Researcher: The target is RNA polymerase subunit sigma, from Clostridium.

Target sequence: MDERIKRELALYKLREIENQDMKLKIAELKIGEQLGAMNYDEKIQSSIKCKNNDYIMNEIDSLEKKIKINEISNKRVDNALKRLEDDEAEIIKKVYIEKKSISCASQELFRSRKTIKKLIDKAVKKLKLS

Starting binder sequence: HHELSPEQRAASREILREIRAVEADYDAGEEGELSVEEQEDALIVLLRQAVEANSADVIWSAIALGVLISDDDEFLFSLLPFARIAQRLD

In silico complex, binder last:
């Protein structure tokens, strides 16, 4: 049970990273579409361009769906975090949401790494994710 | 949930022991043998071994440690394929 909660918290951080990369890939695909449109030959390029546009738009749609699924999943975690006490929520947010290591959180909160690990374990026991 | 062979269970126990050794080295701070970057690299090696052992629980243990010790986006991104494998095994 605690392991499943820790998996979802780890996934929160990873989903944010994945979404950043997918947004960059969408931007690259849109740039490639613009460059393809600039390389124009009316008779030949119009057929190739139509085929490339369908492929590019399908890839963008797939990436946008994956981003939305990740956003929904992370919102469920955000809602679950509302049940935590202020000190517990602060630690979980720093480490899993704000992408801070335990060492960084230790320095910012003036608490030992051991204490932070204990507070994470306490918070995890209170969380219930559906 | 996939059942592991005796060989896979033995490999999983050894990999988990090594994951805990990396954690202990991180917890030692300045007295540890490895930098965080070296700890990250060690976890990637252990993740590859955990995949070969077909152990979702061990994969998740390495990922959980990795997200706690690292703030490096490149390393964190590298964990994603392993997380997807572990999800499929569960």
């Amino acid at each position: 049970m605690d392991e499943r909660i820790k998996r979802e918290l780890a996934l929160y951080k990873l989903r944010e990273i994945e979404n950043q990369d997918m947004k960059l890939k969408i931007a690259e695909l849109k740039i490639g579409e613009q460059l393809g449109a600039m390389n124009y030959d009316e008779k030949i390029q119009s057929s190739i361009k139509c085929k490339n546009n369908d492929y590019i738009m399908n890839e963008i749609d797939s990436l946008e769906k994956k981003i939305k699924i990740n956003e929904i999943s992370n919102k469920r975690v955000d809602n679950a975090l509302k049940r935590l006490e202020d000190d517990e929520a602060e630690i979980i947010k720093k480490v899993y949401i704000e992408k801070k290591s335990i060492s960084c959180a230790s320095q910012e909160l003036f608490r030992s790494r051991k204490t932070i690990k204990k507070l994470i374990d306490k918070a995890v026991k209170k969380l219930k994710l559906s | 949930h996939h059942e592991l062979s005796p060989e896979q269970r033995a490999a999983s126990r050894e990999i988990l022991r090594e994951i805990r050794a990396v954690e202990a080295d991180y917890d030692a701070g300045e007295e540890g043998e490895l930098s965080v970057e070296e700890q990250e690299d060690a976890l990637i090696v252990l993740l590859r071994q955990a995949v070969e052992a077909n152990s979702a629980d061990v994969i998740w243990s390495a990922i959980a440690l990795g997200v706690l010790i690292s703030d490096d986006d490149e390393f964190l991104f590298s964990l994603l394929p392993f997380a997807r494998i572990a999800q499929r095994l569960d």

Modeller: All the structures and binding effects here are computed predictions, and none is a measurement.

Researcher: What happens to the binder with p.Glu23Gln and p.Leu79Ile?

Modeller: Together they are expected to hurt badly. On binder helix 1, neutral Gln23 gives up glutamate's salt bridge to target Lys117, and the neighbouring Tyr26 loses its hold on target Arg113 and the Ser103 backbone. On helix 4, Ile79 rests against target Leu14 as leucine does. This variant cannot separate the two effects.

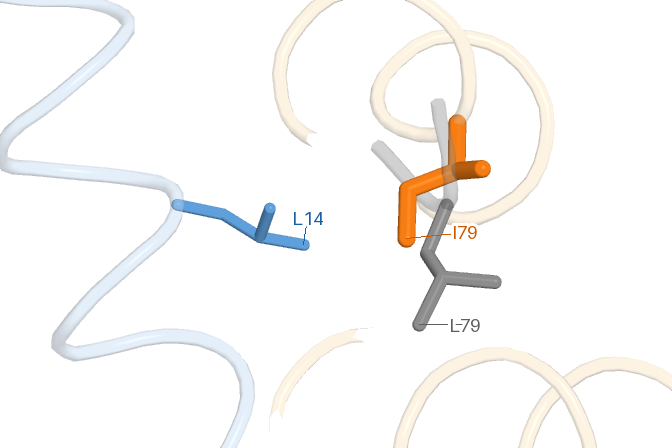
The p.Leu79Ile site beside target Leu14, with the old side chain gray, the new one orange and target residues blue. Only one of the repeated predictions is pictured each time, with dashes for its possible hydrogen bonds; the text follows the consensus of the predictions, so the two can differ.

Researcher: How about p.Tyr26Lys with p.Ala83Pro?

Modeller: That pair is expected to hurt. Binder Tyr26 hydrogen-bonds to target Ser103 and Arg113, whereas lysine only grazes target Lys99 and Ser101. Pro83 settles against target Leu11, though proline may strain helix 4. The binder shifts toward target Lys99 and loses its salt bridges to Lys117. Either mutation could be responsible.

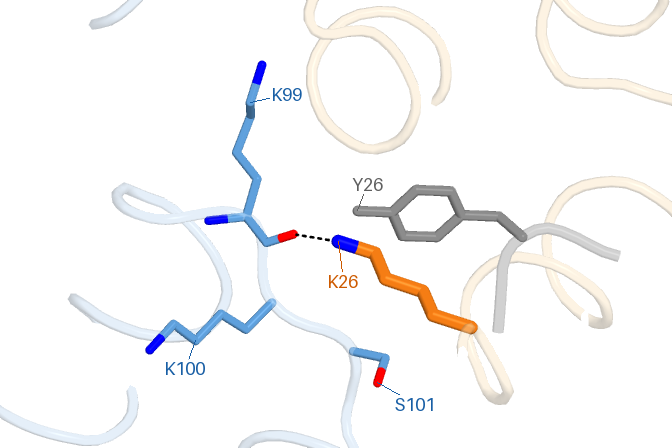
The p.Tyr26Lys site near target Lys99, Lys100 and Ser101, with the old binder laid onto the new pose.

Researcher: And p.Glu23Trp with p.Leu80Lys?

Modeller: Expect these to hurt considerably. Binder Trp23 lies against target Lys117 but cannot pair with its charge. Lys80 gains a salt bridge to target Asp21 while surrendering leucine's contact with Leu14. The new charge pair apparently fails to cover the combined losses.

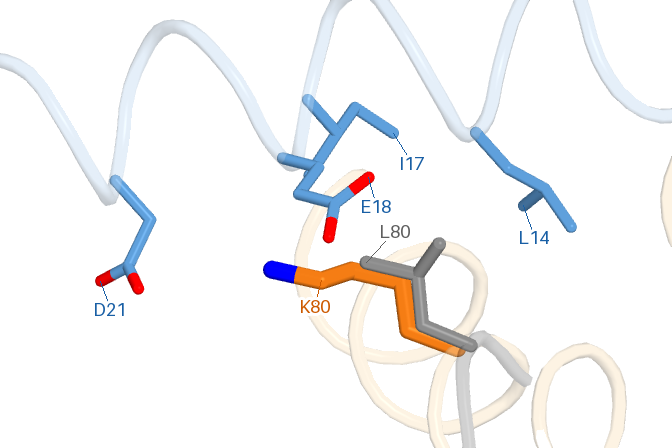
The p.Leu80Lys site with target Leu14, Ile17, Glu18 and Asp21.

Researcher: What does p.Tyr26Asp do alone?

Modeller: It is expected to hurt severely. The short aspartate hardly reaches target Ser103, and tyrosine's hydrogen bonds and packing against target Arg113 disappear. The binder moves, forming salt bridges to target Arg113 and Lys99 but abandoning Lys117. A charge here may favor a different, poorer pose.

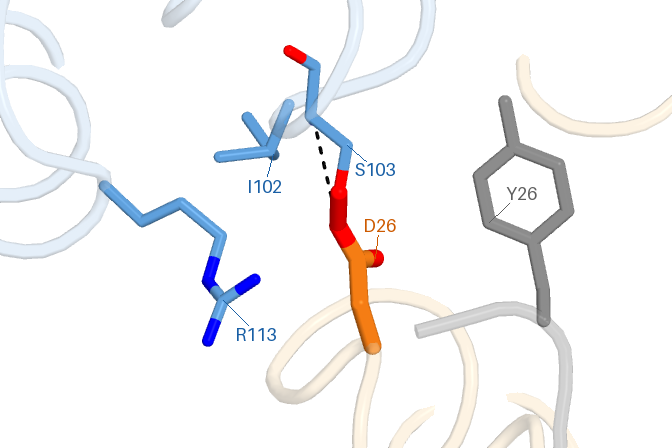
The p.Tyr26Asp site with target Ile102, Ser103 and Arg113, with the old binder laid onto the new pose.

Researcher: What about p.Leu79Phe?

Modeller: It is expected to hurt. The ring meets target Leu14 as leucine does, and contacts even appear elsewhere, including a salt bridge from binder Asp73 to target Lys99. The contacts leave this outcome unexplained.

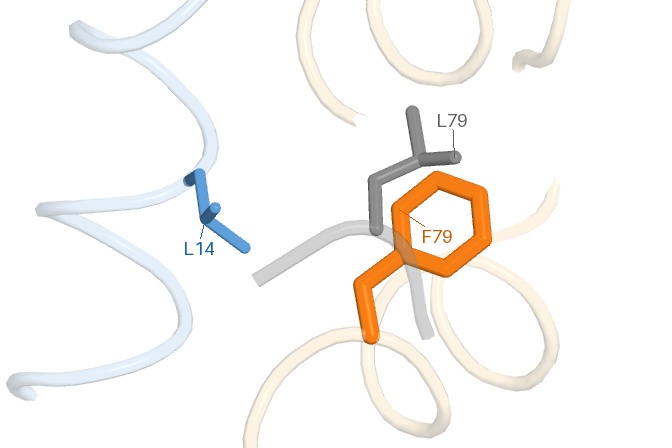
The p.Leu79Phe site beside target Leu14.

Researcher: Next door, how does p.Leu80Ala fare?

Modeller: Little change is expected. Binder Leu80 lies against target Leu14 and Glu18, and alanine keeps only Glu18. Its extra reach seems dispensable, perhaps because other binder residues also cover Leu14. The starting sequence remains the working design.

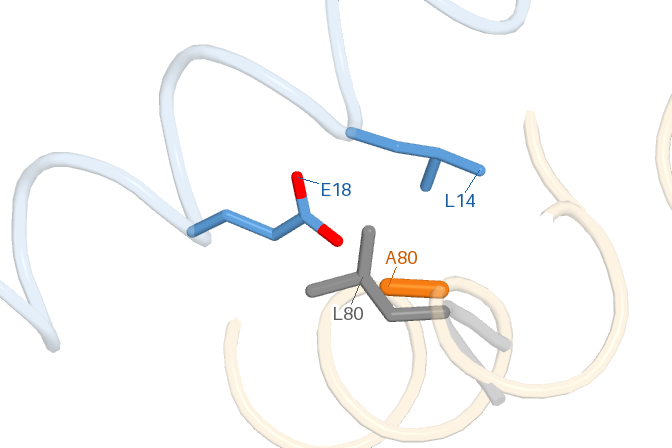
The p.Leu80Ala site with target Leu14 and Glu18.

Researcher: What about p.Ala64Ile on helix 3?

Modeller: This is expected to help. Binder Ala64 has no lasting contact, while isoleucine reaches target Lys6 and Arg7. Those side chains have long hydrocarbon stems beneath their charged tips, so a larger nonpolar neighbour plausibly fills unused space against them. The variant becomes the working design.

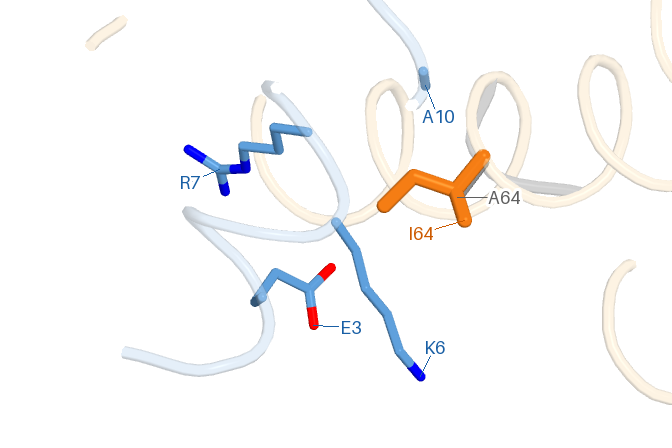
The p.Ala64Ile site with target Glu3, Lys6, Arg7 and Ala10.

Researcher: And p.Leu68Trp, a turn further along?

Modeller: That is expected to hurt. Binder Leu68 nestles against target Tyr96 and Ile102, with a backbone hydrogen bond to Ile102. Tryptophan contacts target Val95 and Tyr96 but lets go of Ile102. Binder Glu23 and Tyr26 also lose polar contacts, suggesting that the bulky ring disturbs how helix 1 sits.

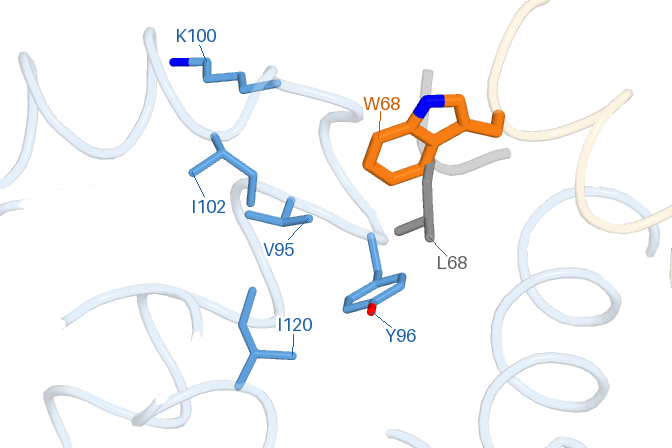
The p.Leu68Trp site with target Val95, Tyr96, Lys100, Ile102 and Ile120.

Researcher: Does p.Leu16Arg matter?

Modeller: It is expected to leave binding about the same. Neither side chain at this helix 1 position holds a contact with the target, so the added charge has no evident partner there. The working design keeps leucine.

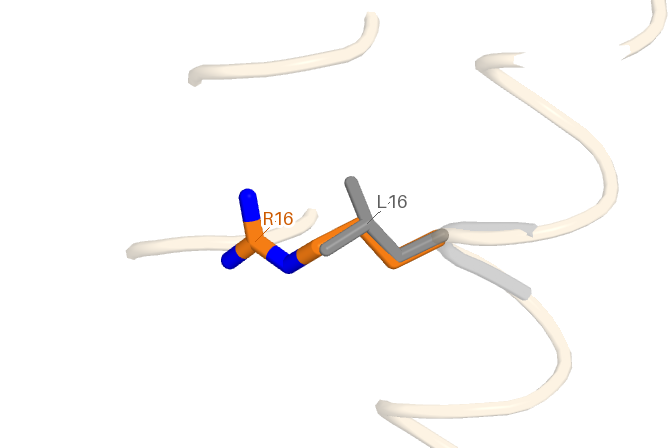
The p.Leu16Arg site, with no target residue near enough to be drawn.

Researcher: What comes of p.Leu79Gln with p.Arg84Pro?

Modeller: They are expected to hurt greatly, and the binder's placement becomes too uncertain to read new contacts. In the working design, Leu79 meets target Leu14 and Arg84 pairs with target Glu18. Glutamine makes a greasy contact polar, and proline can break a helix, so either could unsettle helix 4.

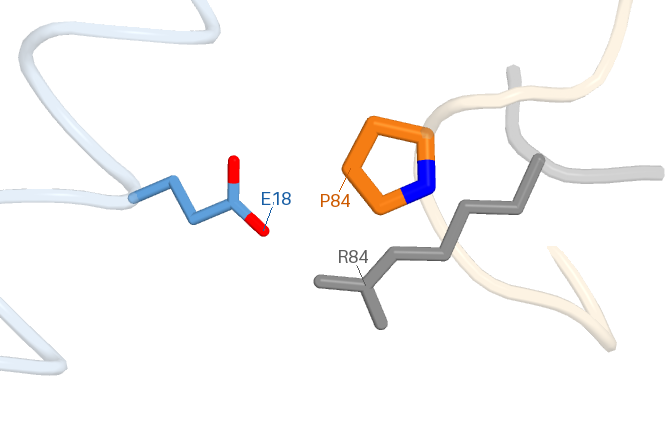
The p.Arg84Pro site near target Glu18, with the variant laid onto the earlier design's pose.

Researcher: What about p.Glu23Gln by itself?

Modeller: Alone, it is expected to hurt. The salt bridge to target Lys117 goes, along with hydrogen bonds from binder Tyr26 to the target's Ser103 backbone and from binder Val67 to target Lys13. Glutamine is nearly glutamate's shape, so the negative charge is probably what matters, consistent with both earlier variants at this position.

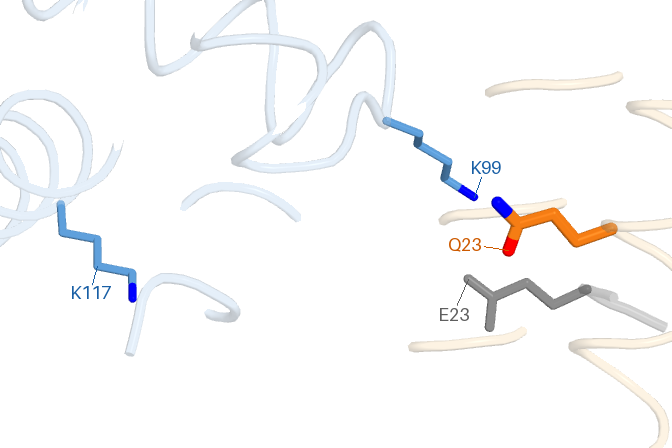
The p.Glu23Gln site with target Lys99 and Lys117.

Researcher: How do p.Ser61Leu and p.Ser70Tyr fare?

Modeller: The combination is expected to hurt. Binder position 61, on helix 3, only brushes target Glu3 before and after. In the following loop, Ser70 skims target Lys13 and Ser101, and tyrosine skims just Lys13. The added bulk finds no firm packing, but the contacts don't explain the decline.

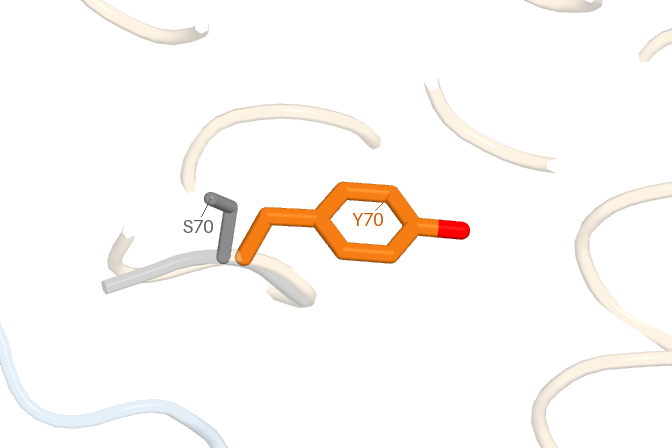
The p.Ser70Tyr site, with no target residue near enough to be drawn.

Researcher: And p.Val67Lys?

Modeller: Expect it to hurt. Binder Val67 sits among target Ala10, Lys13, Leu14 and Tyr96. Lysine keeps Ala10 and Tyr96 and hydrogen-bonds to the target's Val95 backbone, but loses Lys13 and Leu14. Binder Leu79 comes off Leu14 too. This largely nonpolar spot probably suits a compact, uncharged side chain.

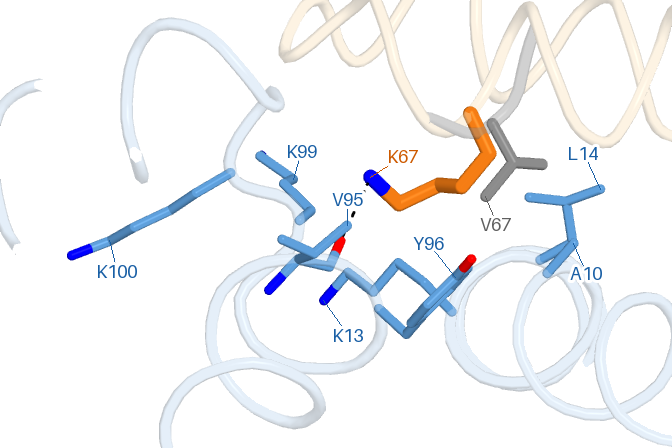
The p.Val67Lys site with target Ala10, Lys13, Leu14, Val95, Tyr96, Lys99 and Lys100.

Researcher: What about p.Leu68Glu with p.Phe77Arg?

Modeller: These are expected to help. Binder Glu68 preserves leucine's packing and its backbone bond to target Ile102, adding a salt bridge to target Lys6 and a hydrogen bond to Tyr96. On helix 4, Arg77 keeps phenylalanine's contacts with target Ile17 and Asp21 and pairs with Asp21's charge. Each seems to pack with its stem and bond with its tip, though neither can be credited separately. Both join Ile64 in the working design.

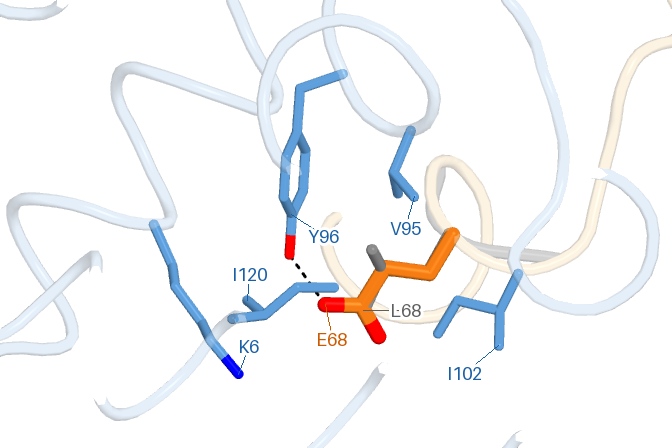
The p.Leu68Glu site with target Lys6, Val95, Tyr96, Ile102 and Ile120.

Researcher: What does p.Gln87Met do?

Modeller: No real difference is expected. Binder Gln87, on helix 4, scarcely meets target Leu11, and methionine makes no lasting contact. The position seems too peripheral for a greasier side chain to pay off.

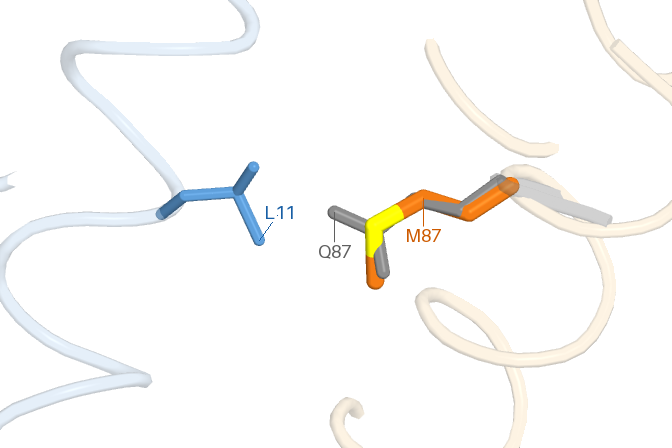
The p.Gln87Met site near target Leu11.

Researcher: And p.Arg13Glu with p.Arg84Ala?

Modeller: The expected effect is about neutral. Binder position 13, on helix 1, stays clear of the target with either charge. Ala84 drops the salt bridge to target Glu18, which suggests that this pairing contributes little. The earlier setback involving Pro84 therefore probably has another cause than that lost bridge.

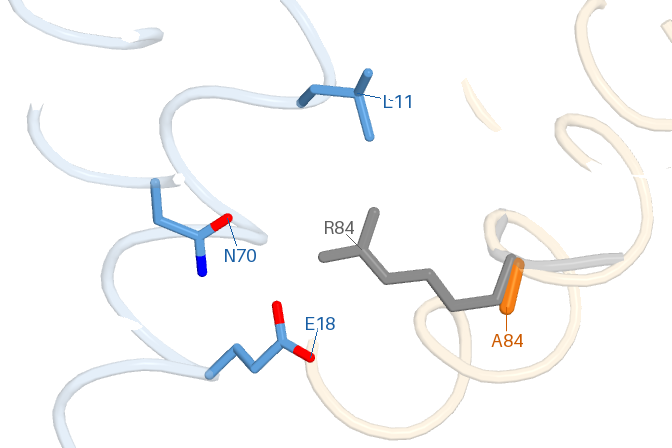
The p.Arg84Ala site with target Leu11, Glu18 and Asn70.

Researcher: What about p.Tyr26Val with p.Asp57Glu?

Modeller: Binding is expected to stay roughly level. Binder Val26 loses tyrosine's hydrogen bonds and its packing on target Ile102, only grazing Arg113. On helix 3, Glu57 loses aspartate's salt bridge to target Arg7. The contacts don't explain this tolerance, but tyrosine looks replaceable here, so the earlier trouble with lysine and aspartate may reflect their charges. The working design is unchanged.

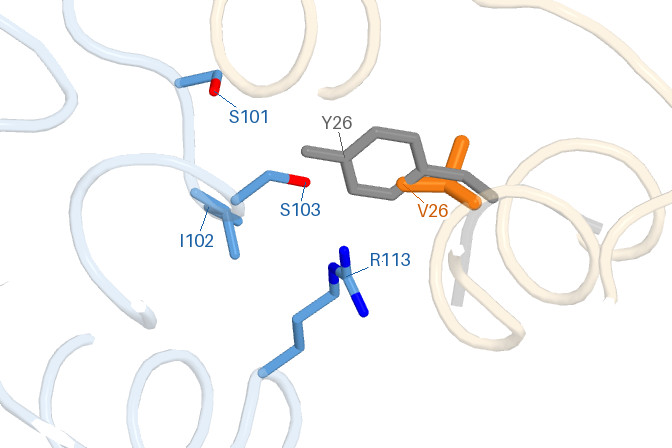
The p.Tyr26Val site with target Ser101, Ile102, Ser103 and Arg113.

Researcher: And p.Asp57Phe with p.Glu68Lys?

Modeller: They are expected to hurt a great deal. Binder Phe57 trades the salt bridge to target Arg7 for packing on Glu3. Lys68 loses glutamate's contacts with target Lys6, Tyr96 and Ile102, perhaps repelled by Lys6. The binder's loop engages target Lys99, while Glu23 and Tyr26 lose polar contacts. The charge reversal is a plausible cause, but it isn't isolated.

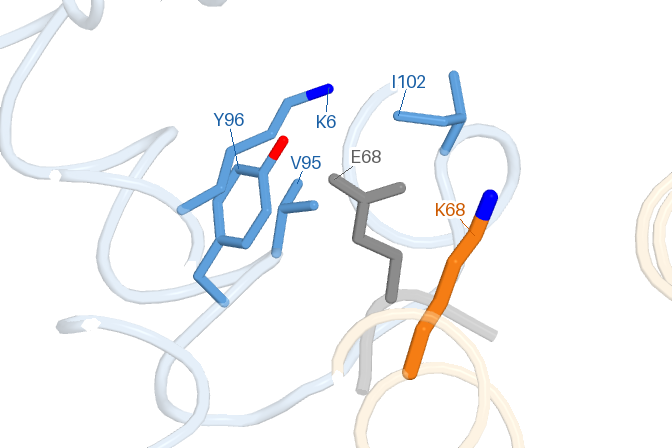
The p.Glu68Lys site with target Lys6, Val95, Tyr96 and Ile102.

Researcher: Which design comes out best overall?

Modeller: The one carrying p.Ala64Ile, p.Leu68Glu and p.Phe77Arg. It is predicted to bind far better than the starting design, with a confidently modelled interface.

Final binder sequence: HHELSPEQRAASREILREIRAVEADYDAGEEGELSVEEQEDALIVLLRQAVEANSADVIWSAIILGVEISDDDEFLRSLLPFARIAQRLD

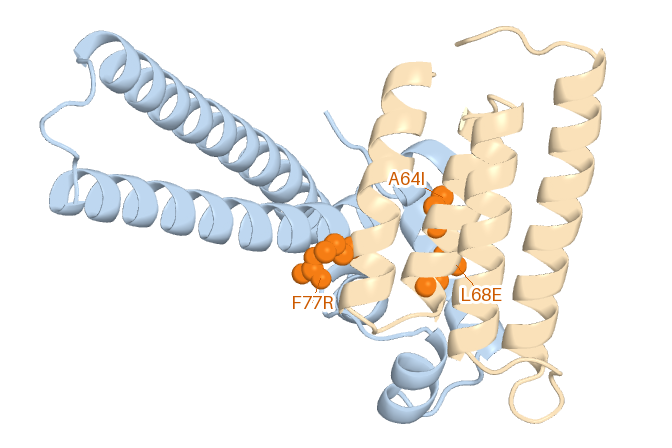
The whole final complex, with the target pale blue, the binder pale orange and side chains that differ from the start as orange spheres.

Researcher: So what does this target want from a binder?

Modeller: The predictions favor a nonpolar centre bordered by matched charges. On binder helix 3, they favor isoleucine at 64 against the stems of target Lys6 and Arg7, and compact valine at 67 against Ala10, Lys13 and Tyr96. On helix 4, leucine at 79 is preferred against target Leu14. Glutamate at binder 68 and arginine at 77 are favored as a pair, keeping their packing while reaching target Lys6 and Asp21. On helix 1, position 23 should stay acidic for target Lys117, and 26 does best uncharged.

Binder positions 13, 16 and 87 look permissive, and 80 and 84 tolerate alanine. The predictions argue against lysine at 67, large rings at 68 or 79, and aspartate at 26. Less certainly, since they come paired with other mutations, they also disfavor lysine at 26 or 68 and proline within helix 4.